User: A phenylalanine on a target helix sits in the middle of this site, on a DUF721 domain-containing protein from Flavobacteriales. How does the nanobody meet it?

Target: MFAFMKSNREPYAGWMMWLQIHYLRSMERNDAKPLKAAIQQFIRAHRMQGKLDEVDVVKAWGVVFGVFVEKQTRSLRLQLDGKLWVKLDSGPLKEELMMAKGKMVDLLNEELGRPLIKEIVIQ

Starting nanobody: QVQLQESGGGLVQAGGSLRLSCAAAGRTSSLIAYGWFRQAPGKEREFVGTMHLALGYTYYADSVKGRFIISRDNAKNTVYLQMNSLKPEDTAVYYCAADDSKISRASDYTYWGQGTQVTVSS

Predicted starting complex, target first:
Amino acid sequence: MFAFMKSNREPYAGWMMWLQIHYLRSMERNDAKPLKAAIQQFIRAHRMQGKLDEVDVVKAWGVVFGVFVEKQTRSLRLQLDGKLWVKLDSGPLKEELMMAKGKMVDLLNEELGRPLIKEIVIQ
Amino acid sequence: QVQLQESGGGLVQAGGSLRLSCAAAGRTSSLIAYGWFRQAPGKEREFVGTMHLALGYTYYADSVKGRFIISRDNAKNTVYLQMNSLKPEDTAVYYCAADDSKISRASDYTYWGQGTQVTVSS
């Protein structure tokens, strides 16, 4: 319960809270085991989906921005709130890309086919 | 699938200017970036600069920043390297390269030209 409430996973908060309420009511009726398993499966599925989305973003990054930018990219991290954290090896490249962050979001989401990215943060 | 041909190389005095051209032919619609590289005799090929077509940014190696300018003619599938304030150290074979968004990448640009010689005399 409390672990997912501390996570930065706003899209999941409402229905996770709903699942917690039903889990507690299930425990009062001594039928908690099937509901607990369903809740754990939902949690695992969301963690899996986040990792799958991140793999898709890593692929789109290379396709959209090319080998030069890809070689300069140290890490990519996609948060569930849609922030894509980018570490670059080059300060001058960071400065160039910071001026184009909005267009980079558009290009990535177009390649992904869905609006996974809300914001790019370049470290 | 894409052929790149450099031109405009030659002999120039130190302090002079030279403009290289790279003409792209073939299926150019999937190209996402151009790069310029150079290789001096007995040395490894080195990066000179790049231009990303959709974002429009350019990026240069420190050794040429402020002296070299990458531009392109949108209508002709041609990218240029304007080289100003040339130094003897700029003597090399210059290569144009292109990156293709539809081809799986290993670790390098997808297409390469054959190169054009630039010689800067003191």

Advisor: Numbering each chain sequentially, that is target Phe68, cradled by nanobody Phe47, Thr50 and Tyr59. All structures and outcomes here are computed, so experiments might disagree. Each step alters the reference, the best nanobody so far.

User: Are Leu55 to Ile, Tyr57 to His and Ser101 to Val favourable together?

Advisor: No, they are predicted to be strongly unfavourable. In the reference, Leu55 and Tyr57 of CDR2 cover a largely hydrophobic patch including target Phe65, Leu93 and Met104, while Ser101 meets target Val63. The variant has no reliable placement, leaving the cause open.

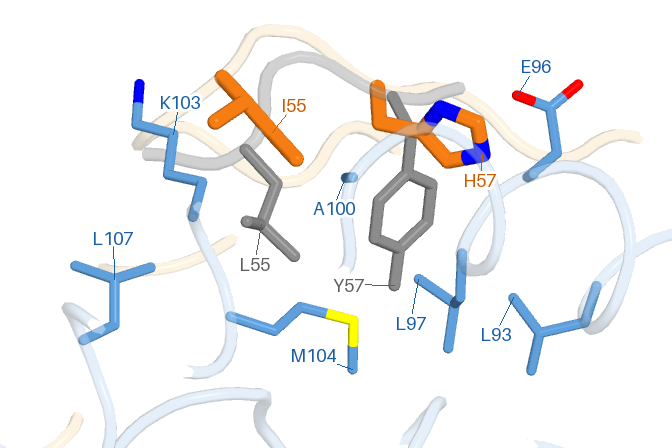
Leu55 to Ile and Tyr57 to His overlaid on the reference pose near target Leu93 and Met104, with old side chains gray, new ones orange and target residues blue. Dashes in these pictures mark polar contacts in a single prediction; some don't hold up in repeat predictions, and the text doesn't count them.

User: Is Thr50 to Ser with Arg105 to His and Tyr109 to Ile worth pursuing?

Advisor: No, predicted binding is far worse. The original residues touch target Phe68, the Gly62 backbone and Val67, respectively. Shorter replacements may not reach, though their pose is uncertain.

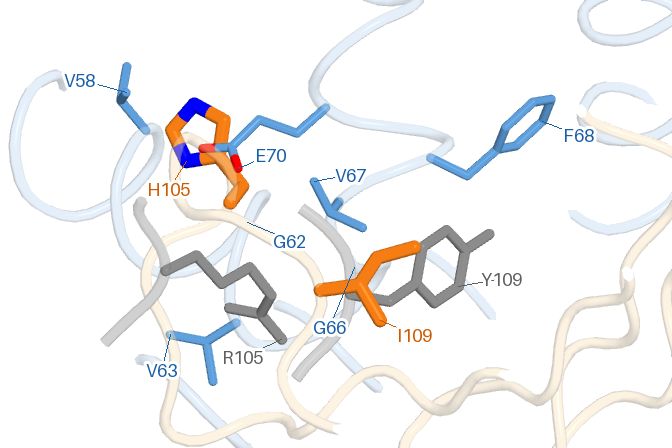
Arg105 to His and Tyr109 to Ile, overlaid near target Gly62 and Val67.

User: True or false: Thr58 to Lys, Tyr59 to Ser and Arg105 to Gln weaken binding.

Advisor: True, it is predicted to weaken greatly. Tyr59 lies against target Phe68, Pro92 and Leu93 and hydrogen-bonds to Ser90. Serine probably cannot span that surface, but no dependable pose emerges.

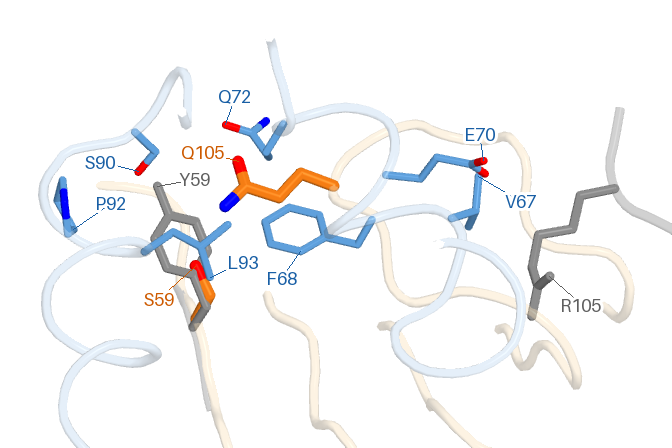
Tyr59 to Ser and Arg105 to Gln, overlaid near target Phe68, Glu70 and Ser90.

User: Are Tyr57 to Phe, Ala106 to Gly and Thr110 to Asp likely to reinforce the interaction?

Advisor: Yes, reinforcement is predicted, and this becomes the reference. Phe57 keeps tyrosine's contacts with target Val69, Leu93, Glu96 and Leu97, suggesting this mostly nonpolar patch needs no hydroxyl. Gly106 now grazes target Val67, and position 110 still makes no steady contact. No substitution can be credited alone.

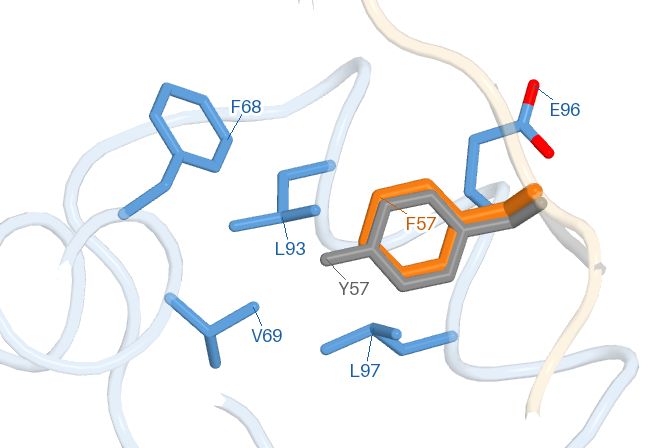
Tyr57 to Phe beside target Val69, Leu93, Glu96 and Leu97.

User: Would Ile32 to Phe, Tyr59 to Ala and Asp99 to Asn be favourable?

Advisor: No, the prediction is unfavourable. Phe32 adds target Val64, but Ala59 retains only target Phe68, and Asn99 loses the hydrogen bond to the target's Val67 backbone. Contacts with target Lys71, Lys103 and Leu107 also fall away, so the losses plausibly outweigh the gains.

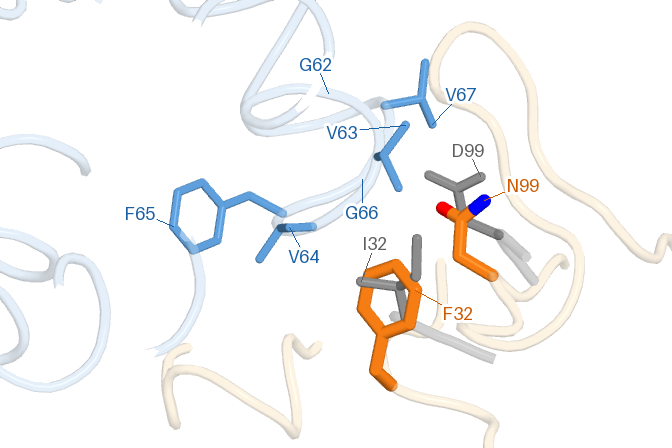
Ile32 to Phe and Asp99 to Asn beside target Val64 through Val67.

User: Is His52 to Asn with Ala54 to Ile worth pursuing?

Advisor: Yes, it is predicted to bind better and becomes the reference. His52 bonds to the backbone of target Val64, whereas the compact Asn52 amide bonds to that of Phe65, perhaps a better fit. Ile54 keeps its backbone bond to target Lys103. Some packing on target Leu97, Lys103 and Leu107 disappears, so contacts do not fully explain the gain.

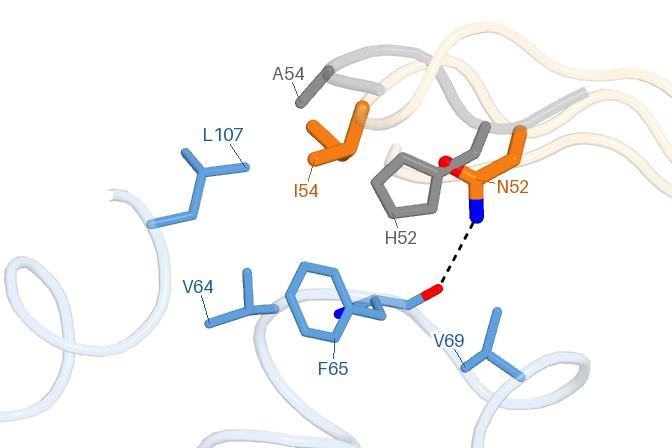
His52 to Asn and Ala54 to Ile beside target Val64, Phe65 and Leu107.

User: True or false: Arg105 to Ala with Tyr109 to Thr makes a weaker binder.

Advisor: True, far weaker by prediction. In this reference, Arg105 forms a salt bridge with target Glu70. Uncharged alanine instead rests against target Lys59 and Gly62, while Thr109 scarcely reaches target Val67. Either loss could loosen CDR3.

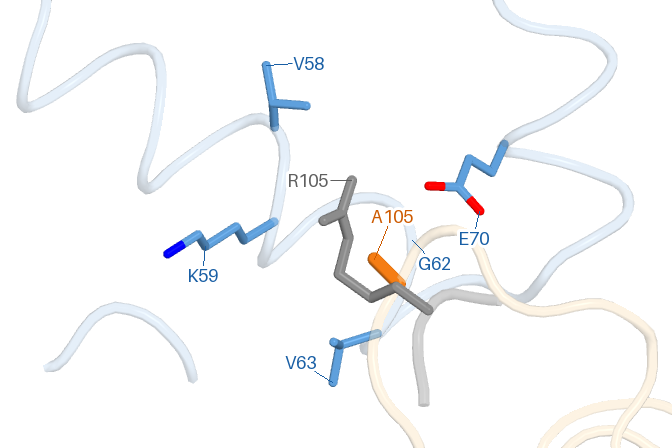
Arg105 to Ala beside target Lys59, Gly62 and Glu70.

User: Should Thr50 to Ser, Phe57 to Leu and Ser101 to Arg reinforce the interaction?

Advisor: No, they are expected to undermine it severely. Ser50 still meets target Phe68, and Arg101 gains a salt bridge to target Glu111. However, Leu57 loses target Val69 and Leu93, and Leu55 loses target Met104. The new charge pair apparently cannot replace hydrophobic packing.

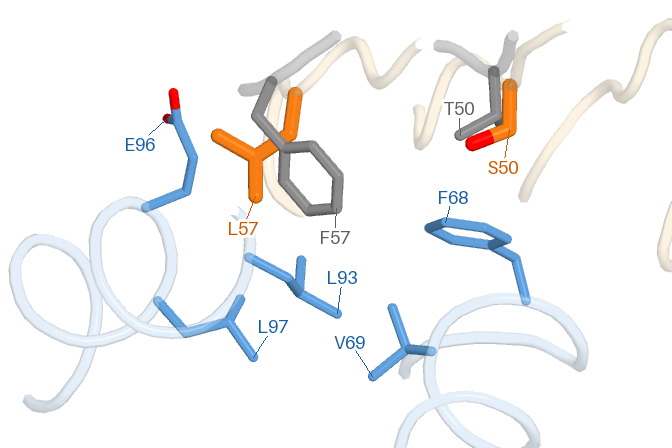
Phe57 to Leu and Thr50 to Ser beside target Phe68, Val69 and Leu93.

User: Is combining Ile32 to Tyr, Ser101 to Gly and Arg105 to Lys favourable?

Advisor: No, it is modelled as highly unfavourable. Tyr32 bonds to the target's Val63 backbone but gives up Phe65 and Gly66. Position 101 remains marginal. Lys105 loses the bridge to target Glu70, suggesting that positive charge alone is insufficient.

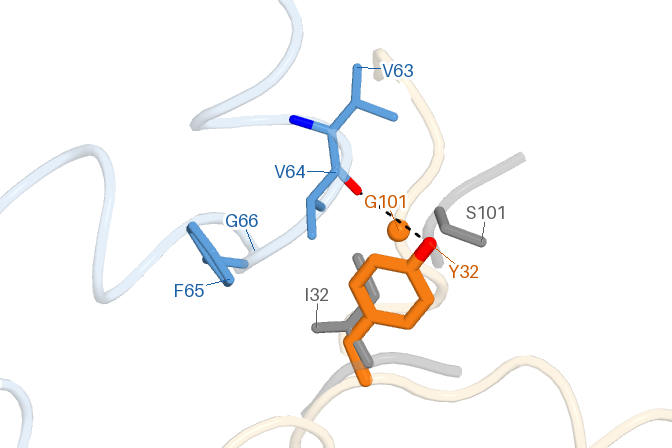
Ile32 to Tyr and Ser101 to Gly beside target Val63 through Gly66.

User: Does Phe57 to Asn with Tyr59 to Phe and Asp99 to Tyr merit pursuing?

Advisor: No, computed binding is much worse, with no trustworthy pose. The substitutions remove the ring against target Leu93, the hydroxyl near Ser90 and the carboxylate beside Val67, any of which might matter.

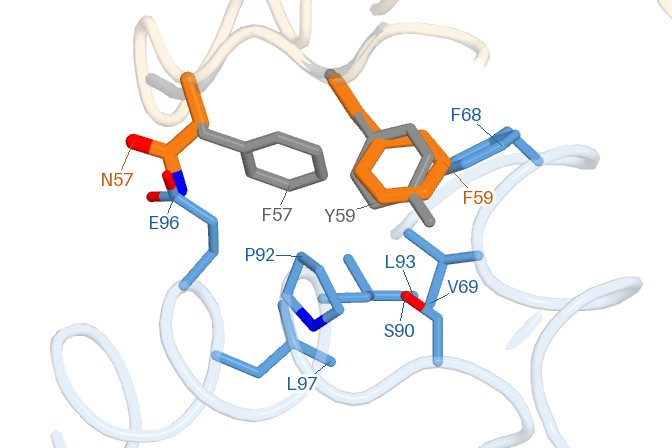
Tyr59 to Phe and Phe57 to Asn, overlaid near target Ser90 and Leu93.

User: True or false: Ile32 to Trp, Leu55 to Trp and Arg105 to Val weaken binding.

Advisor: True, a large drop is predicted. Ile32 and Leu55 both touch target Phe65, where tryptophans may be too bulky, and valine cannot form a salt bridge with target Glu70. The new arrangement is unresolved.

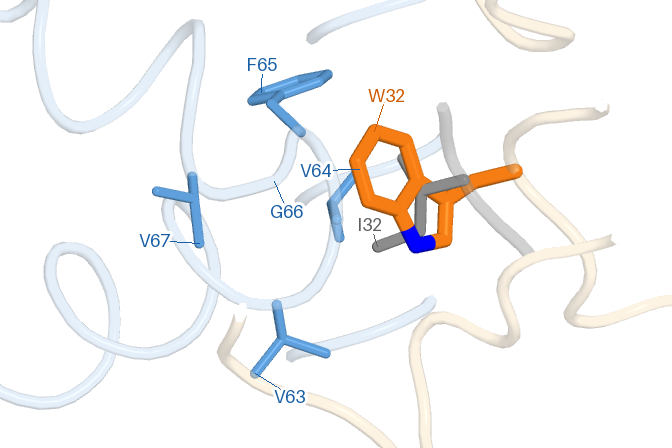
Ile32 to Trp beside target Val64, Phe65 and Gly66.

User: Is reinforcement likely from Leu55 to Thr, Ser107 to Gln and Tyr109 to Val?

Advisor: No, the modelled interaction is badly undermined. Smaller residues at 55 and 109 may uncover target Phe65, Met104 and Val67. Without a settled pose, the fate of Ser107's backbone bond to target Lys71 is unknown.

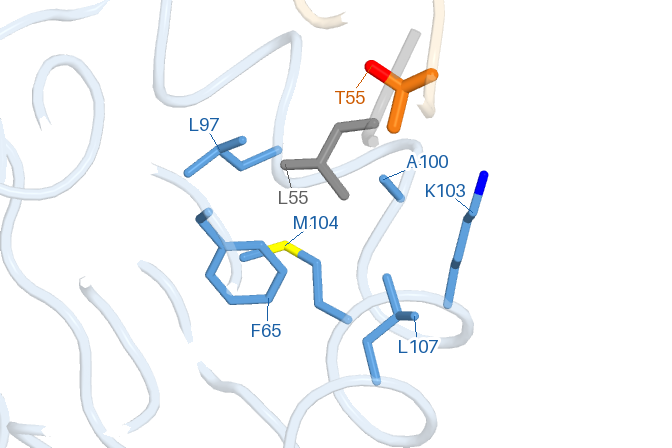
Leu55 to Thr, overlaid near target Phe65 and Met104.

User: Is Phe57 to Leu with Tyr59 to Met a favourable change?

Advisor: No, it is predicted to be very unfavourable. Leu57 only brushes the target helix around Leu93. Met59 keeps target Phe68, Pro92 and Leu93 but loses the Ser90 hydrogen bond. Hydrophobicity alone seems a poor substitute for this aromatic pair.

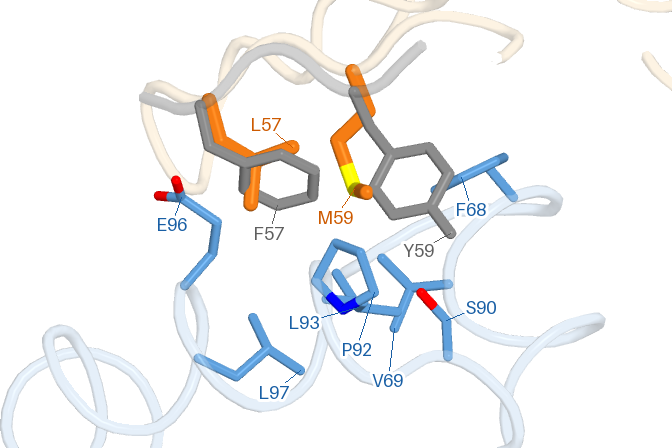
Tyr59 to Met and Phe57 to Leu beside target Phe68, Ser90 and Leu93.

User: Are Ile32 to Arg, Leu55 to Ile and Tyr109 to Trp worth pursuing?

Advisor: No, expected binding is worse. Arg32 trades packing on target Val64 and Phe65 for bonds to the Gly62 and Val63 backbones. Ile55 adds target Leu97, and Trp109 adds target Phe68. Given these gains, contacts alone do not explain the decline.

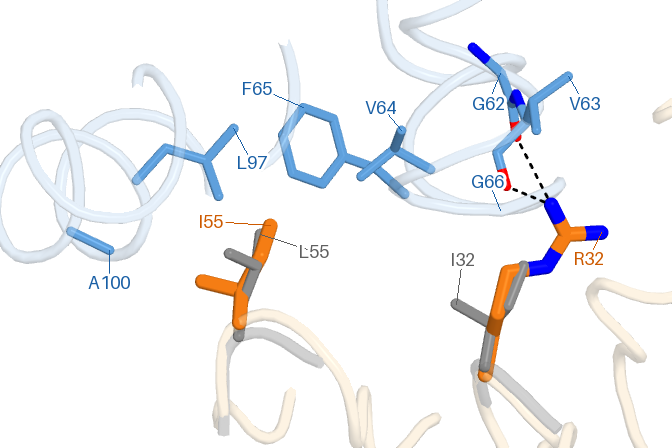
Ile32 to Arg and Leu55 to Ile beside target Gly62, Phe65 and Leu97.

User: True or false: Ile54 to Leu, Thr58 to Lys and Asp99 to Arg weaken the binder.

Advisor: True, predicted binding falls sharply. Ile54 binds through its backbone and Thr58 is peripheral, while Asp99 probably accepts a hydrogen bond from target Val67, a role arginine's side chain cannot fill. No clear pose confirms that explanation.

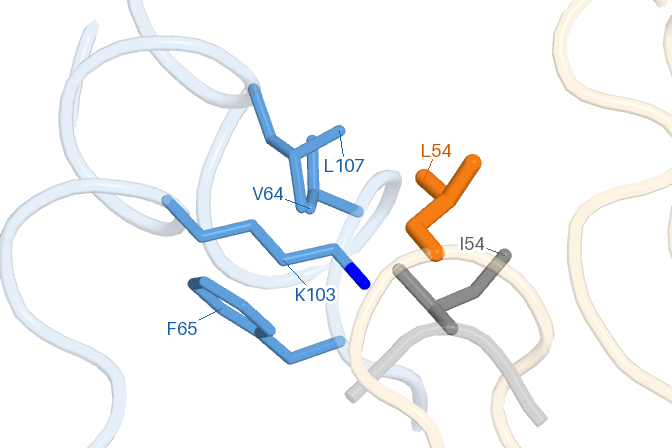
Ile54 to Leu beside target Lys103 and Leu107.

User: Would Tyr59 to Gly with Asp99 to Ser reinforce the interaction?

Advisor: No, they are predicted to undermine it greatly, and placement is uncertain. Glycine removes the ring against target Phe68 and Pro92, while serine may be too short to reach the target's Val67 backbone.

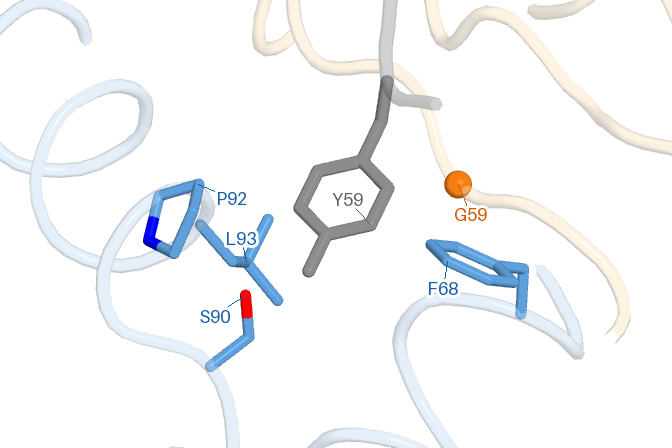
Tyr59 to Gly beside target Phe68, Ser90, Pro92 and Leu93.

User: Which design is best overall?

Advisor: The reference carrying His52 to Asn, Ala54 to Ile, Tyr57 to Phe, Ala106 to Gly and Thr110 to Asp is predicted to be far better than the start, with a confidently modelled interface.

Final nanobody: QVQLQESGGGLVQAGGSLRLSCAAAGRTSSLIAYGWFRQAPGKEREFVGTMNLILGFTYYADSVKGRFIISRDNAKNTVYLQMNSLKPEDTAVYYCAADDSKISRGSDYDYWGQGTQVTVSS

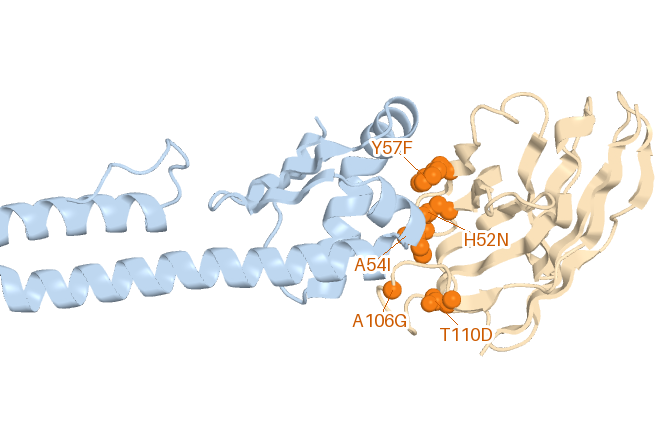
The final complex, with the target pale blue, the nanobody pale orange and substituted side chains as orange spheres.

User: What does this target want from a binder?

Advisor: The predictions favour hydrophobic coverage with well-placed polar contacts. Nanobody Phe47, Thr50 and Tyr59 surround target Phe68, with the tyrosine also bonding to target Ser90. Aromatic Phe57 covers target Val69 and Leu93, and Tyr109 covers target Val67. Medium-sized aliphatic Ile32 and Leu55 flank target Phe65. Compact, polar Asn52 and Asp99 engage the target backbone, while Arg105 reaches target Glu70.

They disfavour removing the rings at nanobody positions 57, 59 and 109, enlarging Ile32, or replacing Leu55, Asp99 or Arg105. Because the substitutions come in groups, each positional preference remains an inference.